Nanobody mutants against an IS66 family transposase

The target is an IS66 family transposase from Bradyrhizobium.

Target sequence: MKDLRLRLEKLRSDARDFTLMSQQATDVEKRELFRRMADELAIEALELEQIVKQKGQSDPGEQHEVVEFKPSSQRKRG

Starting nanobody, numbered sequentially rather than by an antibody scheme: QVQLQESGGGLVQPGGSLRLSCAASGFDFSYYAMSWVRQAPGEGREWVSYIGAFTGSTYYADSVKGRFTIARDNVKNTLYLLMDSLKSDDTAVYYCARILGMAVVLGDLAAIDVWGQGTQVTVSS

The predicted pose of the binder on its target:
């Protein structure tokens, strides 16, 4: 659990760092690359935050899955 | 104990294909971004490819773009590198790597915290 929280802080820190690098970059290709990396890291952080919340608030078992379904007439997994 | 173990290397002709595998254990594989890194004879280590943990977004070194595909299977805790159109310049030891920071995509290998043992790929030596 502490390891995942440290991982989450690293993701957030990197997202901020690449955001700043994008803002400071003068080369268009570097600016766009740094923006994409920052956006990716922000998404990765949000996803890990949900995992950390789930494990910290309720840990009902070894596997806790939330799965995406096809349209409701065909959804199996919620 | 955190471990990464590569397999699938071997001898292949130019233009050939190989699939590398990396079995991960001792940590929550699905929560970490992963990379492949290679080291050609007498050279330093070169970042090859990156895949995000949740996004599945992929990044490639220019030298392999269009020829290599990184993939992951979070059920099997396995990372893959599919290599097509292999050239003699691809001859190297290939390492699986767990990523701390995304600066690895810029060539900063200090952003890697766990390395595998490596698997040898040889293209018509």
């Amino acid at each position: 659990m502490k390891d995942l929280r440290l991982r989450l802080e690293k993701l957030r820190s990197d997202a901020r760092d690449f955001t700043l690098m994008s803002q400071q970059a003068t080369d268009v290709e570097k600016r766009e690359l740094f923006r994409r990396m920052a956006d990716e890291l922000a998404i990765e952080a949000l996803e890990l935050e949900q995992i950390v919340k789930q494990k910290g608030q309720s840990d009902p078992g070894e596997q806790h899955e939330v799965v995406e379904f096809k349209p409701s007439s065909q959804r199996k997994r919620g | 104990q955190v471990q990464l173990q590569e397999s699938g290397g071997g001898l292949v002709q130019p233009g050939g294909s190989l699939r590398l595998s990396c079995a991960a254990s001792g940590f929550d594989f699905s929560y970490y971004a992963m990379s492949w890194v290679r080291q050609a004879p007498g050279e330093g280590r070169e970042w090859v490819s990156y895949i995000g943990a949740f996004t599945g977004s992929t990044y490639y070194a220019d030298s392999v773009k269009g020829r290599f595909t990184i993939a992951r299977d979070n059920v099997k805790n396995t990372l893959y590198l599919l290599m097509d159109s292999l050239k003699s310049d691809d001859t190297a030891v290939y390492y699986c790597a767990r990523i701390l920071g995304m600066a690895v995509v810029l060539g900063d290998l200090a952003a890697i915290d766990v390395w595998g043992q490596g698997t040898q790929v040889t293209v018509s030596s």

All structures and binding outcomes here are computed predictions, not measurements.

1. Q: What does Met102→Phe do in the nanobody's CDR3, where methionine lies against the target's Met37, Glu40 and Leu41 and makes a backbone hydrogen bond to Asp14? A: Computed binding goes down. Phenylalanine reaches target Phe18, but both it and binder Thr55 lose Glu40. The rigid ring probably fits less well than a flexible chain.

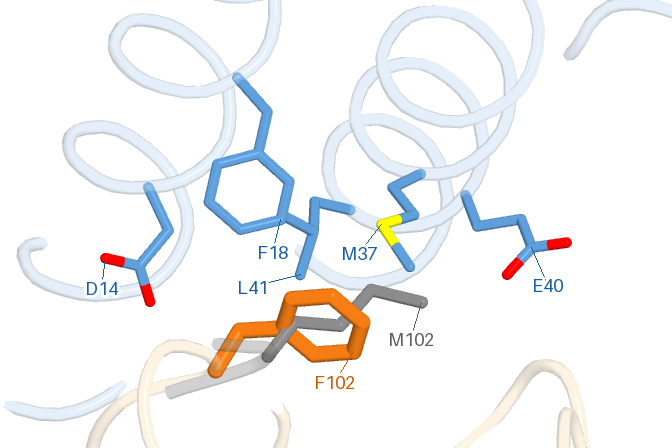
Met102→Phe, old side chain gray and new orange, with target Asp14, Phe18, Met37, Glu40 and Leu41 in blue. Only one of the repeated predictions is pictured each time, with dashes for its possible hydrogen bonds; only those that persist from model to model count as bonds in the text.

2. Q: Binder Tyr59 in CDR2 grazes the target around Met37 and Glu40, while Leu106 in CDR3 rests on target Phe18, Phe34 and Met37. What follows from Tyr59→Arg with Leu106→Phe? A: The mutant scores below the current lead, still the starting design. Arginine gains packing on Met37 and a salt bridge to Glu40, and phenylalanine keeps leucine's partners, so the contacts don't explain the drop.

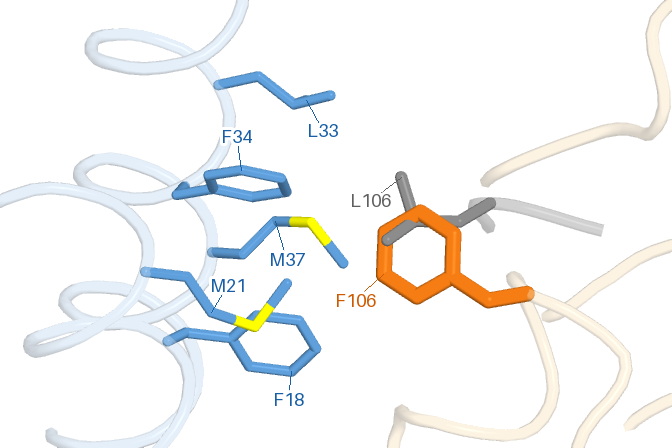
Leu106→Phe near target Phe18, Phe34 and Met37.

3. Q: How does Ala53→Lys fare, at a CDR2 position with a backbone hydrogen bond to target Glu44? A: It comes out far behind in the prediction. No reliable pose emerges; a long side chain may lack room here, despite the opposite charge nearby.

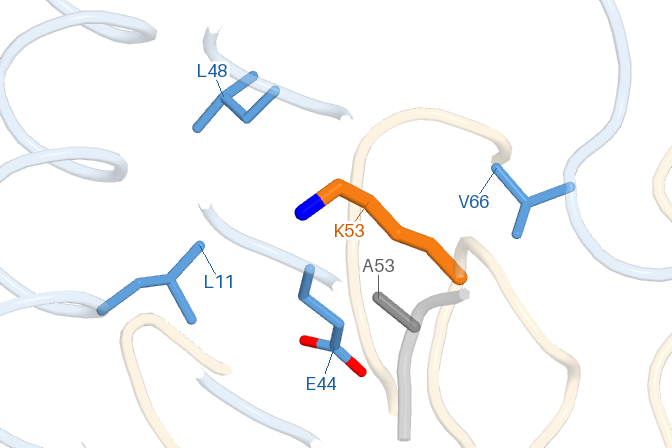
Ala53→Lys with target Leu11, Glu44 and Leu48.

4. Q: In CDR3, Ala103 only brushes target Phe18, and Leu106 covers the target's Phe18, Phe34 and Met37. What about Ala103→Leu with Leu106→Val? A: The calculation strongly disfavors the pair. It cannot place the nanobody with confidence, and this mutant alone cannot tell us which mutation is responsible.

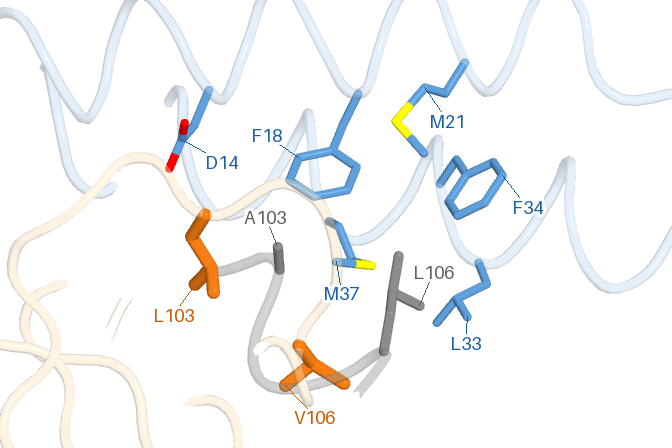
Ala103→Leu and Leu106→Val laid onto the earlier pose, near target Phe18, Phe34 and Met37.

5. Q: Thr55 in CDR2 hydrogen-bonds to target Glu40 and Glu44 and sits against both, as well as Ile43. What happens with Thr55→His? A: Computed binding falls. Histidine keeps only Ile43, and binder Phe54 loses its backbone bond to Glu44. The ring seemingly cannot stand in for a small hydroxyl between the glutamates.

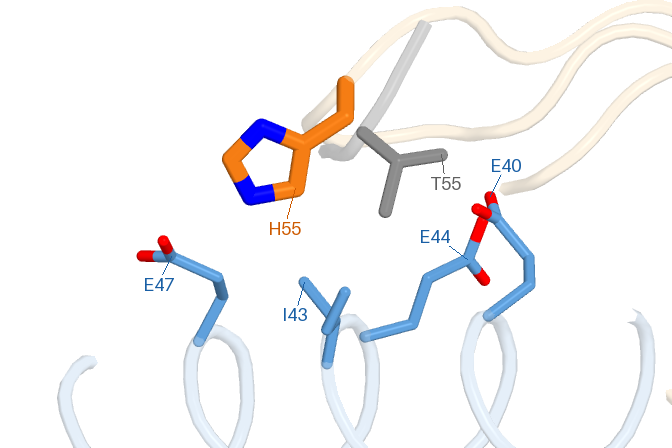
Thr55→His beside target Glu40, Ile43 and Glu44.

6. Q: And Thr55→Ser, which retains the hydroxyl facing those target glutamates? A: This also scores below the current lead. Serine bonds to Glu40 but gives up Glu44 and the packing, suggesting that threonine's methyl group both fills space and orients the hydroxyl.

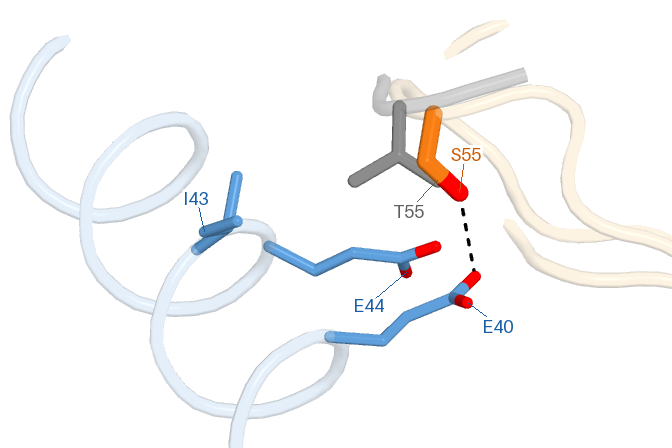
Thr55→Ser beside target Glu40, Ile43 and Glu44.

7. Q: What does Ala103→Leu do alone, where alanine scarcely reaches target Phe18? A: Computed binding goes up, and this becomes the current lead. Leucine settles against target Asp14 and Phe18 and adds a backbone hydrogen bond to Asp14. Binder Met102 also gains Phe18, while Leu106 trades target Phe34 and Met37 for Met21. Better burial of the aromatic ring is the likely benefit. The result also points to Leu106→Val as the liability in mutant 4, at least alongside Leu103.

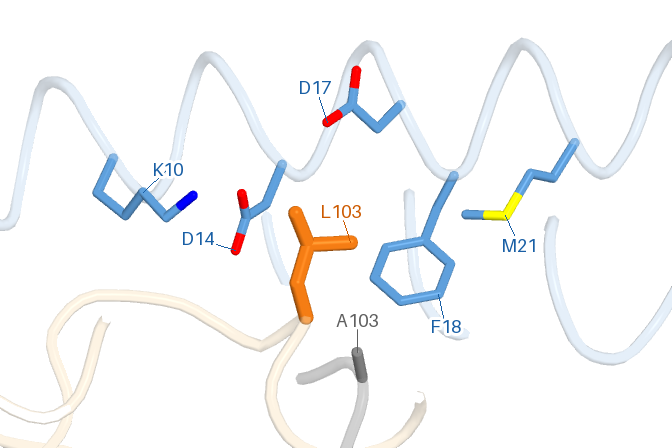
Ala103→Leu with target Asp14, Phe18 and Met21.

8. Q: In CDR3, Ile99 skims target Arg7 and Val105 leans on target Met37. How does Ile99→Pro with Val105→Ile do? A: It comes out ahead in the prediction, and both mutations join Leu103 in the current lead. Each position keeps its partner, so the contacts offer little explanation. Proline may stiffen the loop, or isoleucine may cover Met37 more fully, but neither is tested separately.

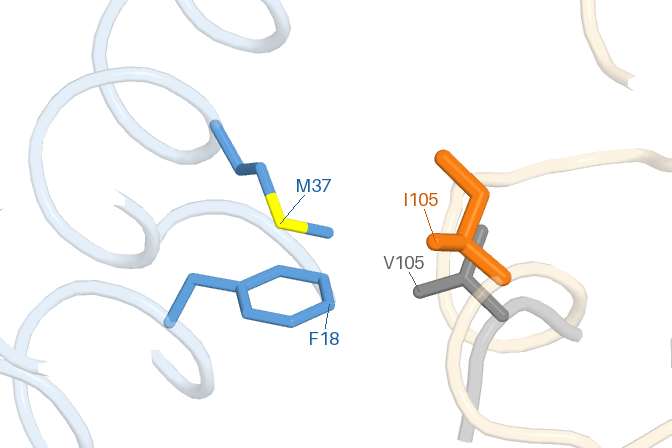
Val105→Ile with target Phe18 and Met37.

9. Q: What comes of Gly101→Glu, at a CDR3 position in faint contact with target Lys10, Leu11 and Asp14? A: Computed binding drops sharply. Glutamate forms a salt bridge with Lys10, but neighboring Leu100 loses its backbone bond to target Arg7. The loop may need glycine's small size or backbone freedom more than a charge pair.

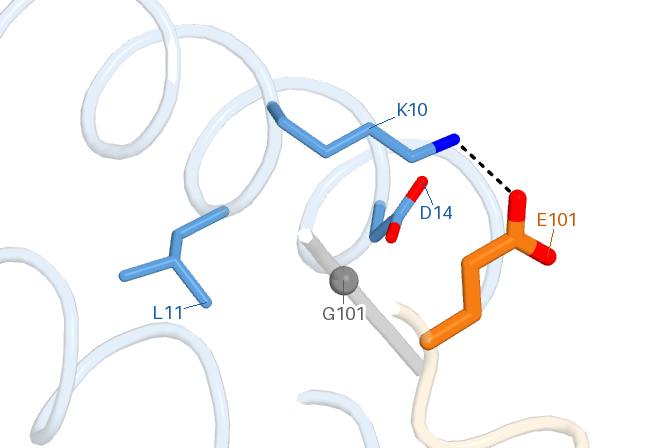
Gly101→Glu near target Lys10, Leu11 and Asp14.

10. Q: Ala33 in CDR1 hardly meets target Arg7, while binder Met102 now nestles among target Phe18, Met37, Glu40 and Leu41. What about Ala33→Tyr with Met102→Val? A: The mutant scores far below the current lead. Tyrosine reaches target Leu11, but valine lets go of Met37 and Glu40, and binder Thr55 loses Glu40 too. Valine may be too short, though either mutation could contribute.

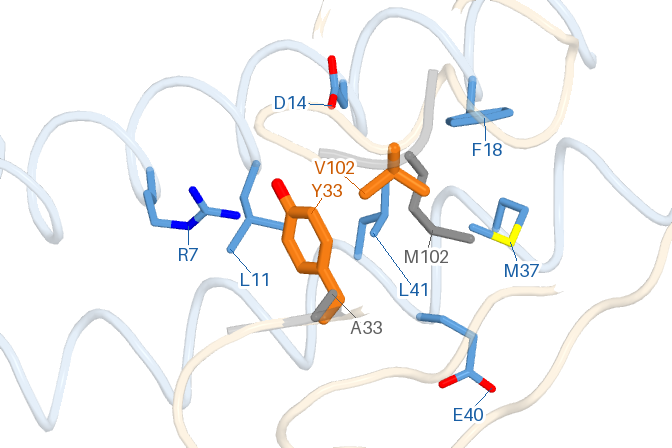
Ala33→Tyr and Met102→Val with target Leu11, Phe18, Met37, Glu40 and Leu41.

11. Q: Leu100 in CDR3 lies along target Leu6, Arg7 and Lys10, with a backbone bond to Arg7. How does Leu100→Asp fare beside these positive charges? A: It is heavily disfavored by the calculation. Aspartate holds only Lys10, and binder Met102 and Leu103 lose their backbone bonds to target Asp14. Arginine and lysine have long hydrocarbon stems, which leucine probably covers better than a short acid can.

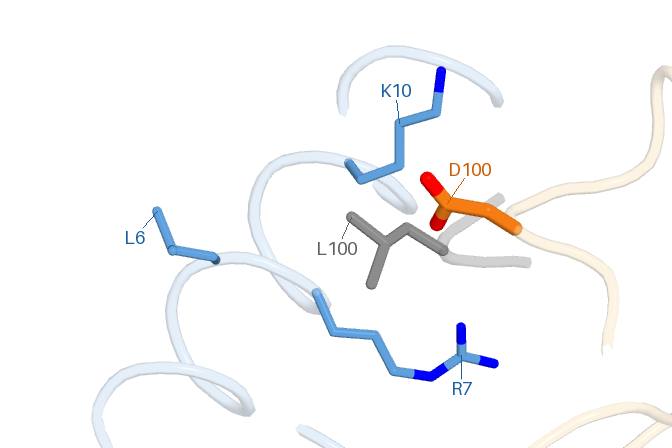
Leu100→Asp with target Leu6, Arg7 and Lys10.

12. Q: Ser57 in CDR2 hydrogen-bonds to target Glu40, which binder Met102 also touches. What do Ser57→Arg and Met102→Leu do together? A: Computed binding goes down steeply. Arginine makes a salt bridge with Glu40, while leucine loses that residue and keeps methionine's other partners. Such modest contact changes don't account for so large a fall.

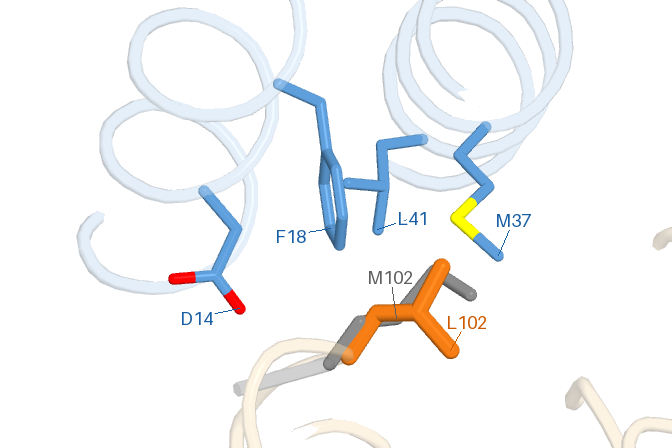
Met102→Leu, with the old binder laid onto the new pose, near target Asp14, Phe18, Met37 and Leu41.

13. Q: What is the effect of Phe54→Gly, where the CDR2 ring spans target Glu44, Glu47, Leu48 and Ile51? A: The mutant lands far behind in the prediction, with no dependable pose. Glycine removes the ring and loosens the backbone, probably costing the nanobody a hydrophobic anchor on this helix.

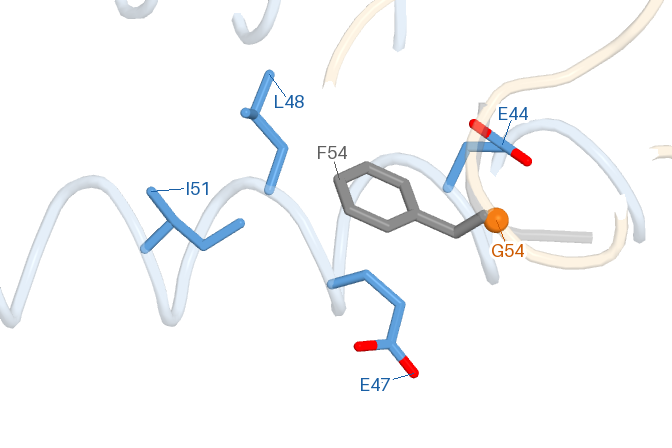
Phe54→Gly laid onto the earlier pose, with target Glu44, Glu47, Leu48 and Ile51.

14. Q: Gly52 in CDR2 lightly touches target Glu40 and Glu44. What if Gly52→Ser accompanies Leu100→Asp, which replaces the leucine on target Leu6, Arg7 and Lys10? A: The pair scores far below the current lead. Serine bonds to Glu40 and meets Glu44, but aspartate again keeps only Lys10. Given mutant 11, the aspartate could well explain the loss.

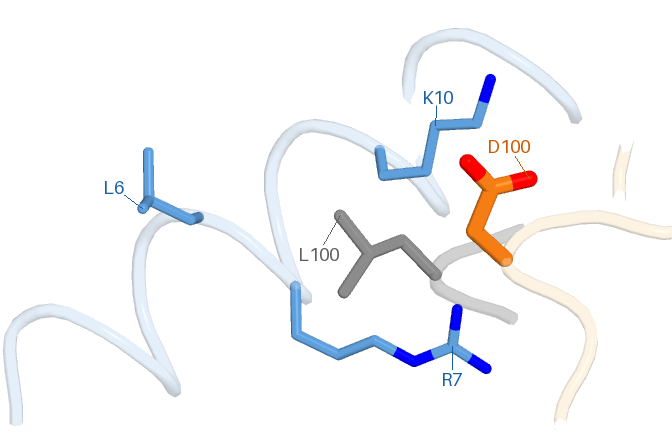
Leu100→Asp beside target Leu6, Arg7 and Lys10.

15. Q: How about Leu100→Asp, at that same patch, with Ala110→Asp, at a CDR3 position lacking any consistent target contact? A: The calculation strongly disfavors this too. Asp110 finds no steady partner, Asp100 merely grazes the target, and binder Tyr31 loses target Leu4 and its bond to Arg7. Removing the leucine is again the likeliest cause.

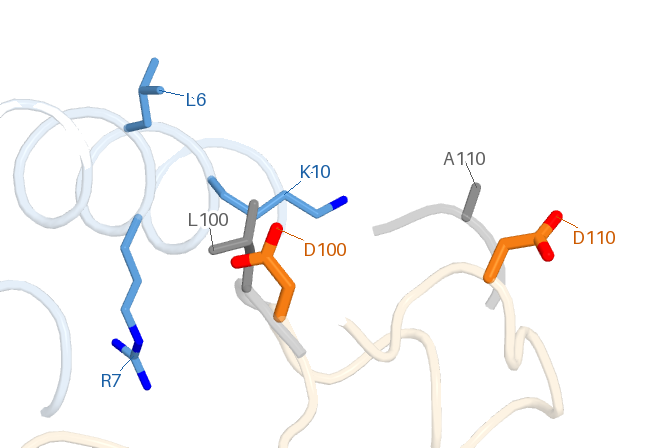
Leu100→Asp and Ala110→Asp, with target Leu6, Arg7 and Lys10.

16. Q: What does Ala33→Asp do, given that this CDR1 alanine sits just within reach of target Arg7? A: Computed binding falls a long way. The nanobody adopts a different pose, with aspartate forming a salt bridge to target Arg35 and lying near the like-charged Asp39. The original pose may have no comfortable place for this charge.

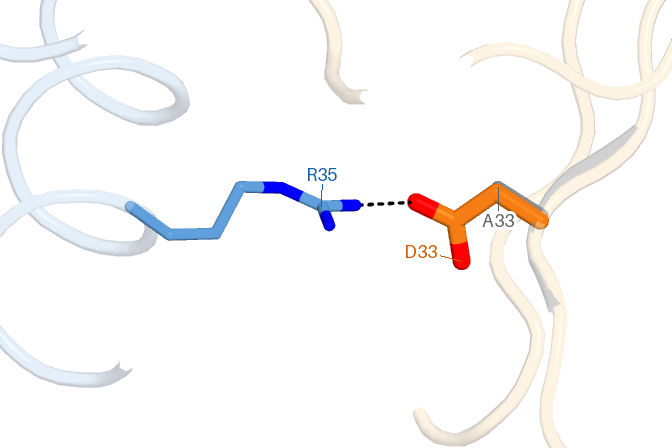
Ala33→Asp and target Arg35, with the old binder laid onto the new pose.

17. Q: What happens when Ala33→Tyr, near target Arg7, is paired with Met102→Pro, where methionine has a backbone bond to target Asp14? A: The mutant comes out far behind in the prediction. Tyrosine contacts target Arg7, Leu11 and Leu41 and hydrogen-bonds to Asp14. Proline, which has no amide hydrogen, loses the Asp14 bond and the Glu40 contact, and binder Leu100 releases Arg7. Disturbing CDR3 plausibly outweighs the added packing, though the mutations' effects can't be separated.

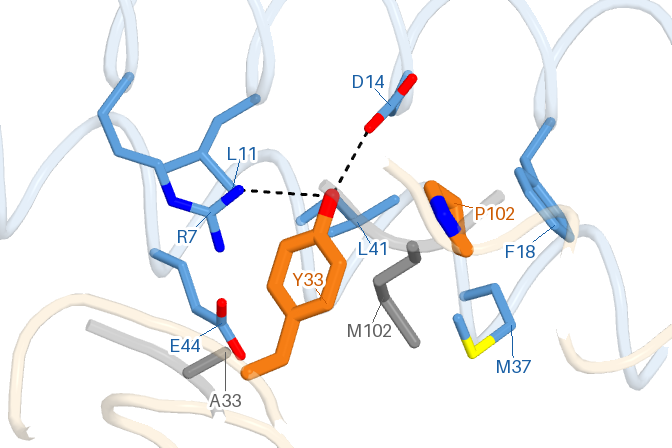
Ala33→Tyr and Met102→Pro with target Arg7, Leu11, Asp14, Phe18 and Leu41.

18. Q: Binder Tyr32 rests on target Leu4 and Arg7, and binder Ala53 has a backbone bond to target Glu44. How does Tyr32→Pro with Ala53→Ser do? A: It scores far below the current lead. Serine adds a hydrogen bond to Glu44, but proline loses Leu4, and binder Leu100 loses Arg7. Proline may reshape CDR1, although serine could share the blame.

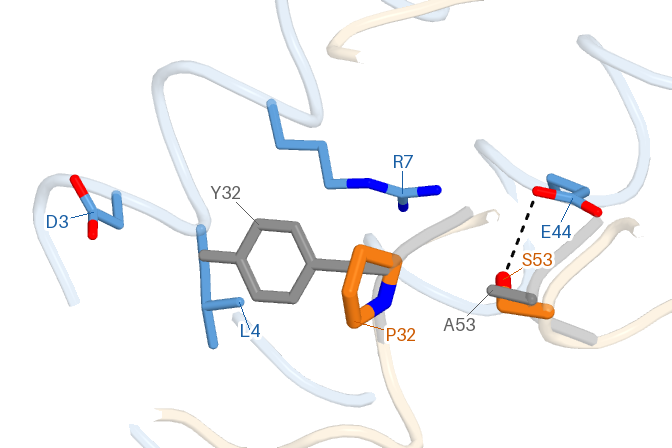
Tyr32→Pro and Ala53→Ser with target Leu4, Arg7 and Glu44.

19. Q: With Pro99 and Ile105 in place, what does Leu103→Ala do to the binder's hold on target Asp14 and Phe18? A: Computed binding goes down. Alanine only skims those residues, and binder Met102 loses Phe18, while Leu106 returns to target Phe34 and Met37. This mirrors mutant 7 and supports the value of covering Phe18.

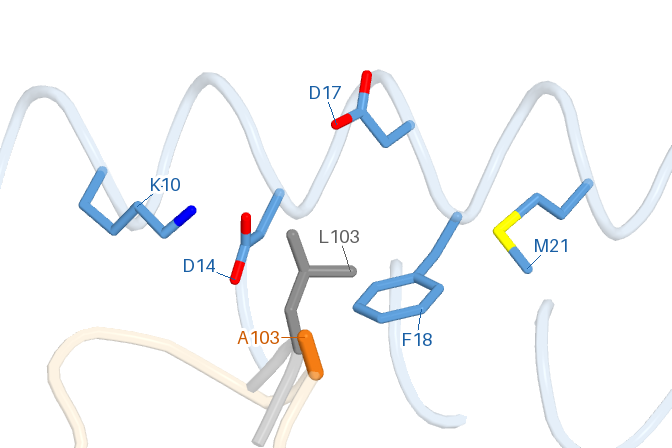
Leu103→Ala with target Asp14, Phe18 and Met21.

The best design overall is mutant 8, carrying Ile99→Pro, Ala103→Leu and Val105→Ile. Its computed binding is far above that of the start, and its interface is predicted with confidence.

Final sequence: QVQLQESGGGLVQPGGSLRLSCAASGFDFSYYAMSWVRQAPGEGREWVSYIGAFTGSTYYADSVKGRFTIARDNVKNTLYLLMDSLKSDDTAVYYCARPLGMLVILGDLAAIDVWGQGTQVTVSS

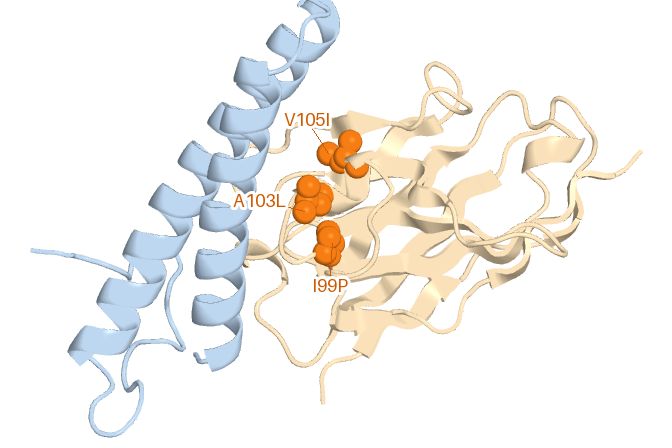
The final complex, with the target pale blue, the binder pale orange and side chains that differ from the start as orange spheres.

For this target, the predictions favor a hydrophobic CDR3 held against the helices by backbone hydrogen bonds to target Arg7 and Asp14. Binder Leu100 covers the target's Leu6, Arg7 and Lys10, with glycine preferred over glutamate next door at 101. Flexible Met102 stretches from target Phe18 to Glu40, a reach none of its tested replacements matches. Leucines at 103 and 106 enclose target Phe18, and Pro99 and Ile105 are favored as a pair.

In CDR2, the predictions favor a small Ala53, an aromatic Phe54 against target Leu48 and Ile51, and Thr55 with both its hydroxyl and its methyl group at target Glu40 and Glu44. Binder Ser57 adds a hydrogen bond to Glu40, and in CDR1, Tyr31 and Tyr32 engage target Leu4 and Arg7.

The calculation disfavors stripping back the side chains at binder positions 54, 55 and 103, and it strongly disfavors the charges tried at 33, 53, 100 and 101. Although the target's surface is rich in charged residues, every mutant that gains a salt bridge comes out behind in the prediction, which suggests that close packing and intact backbone hydrogen bonds matter more here than matching charges.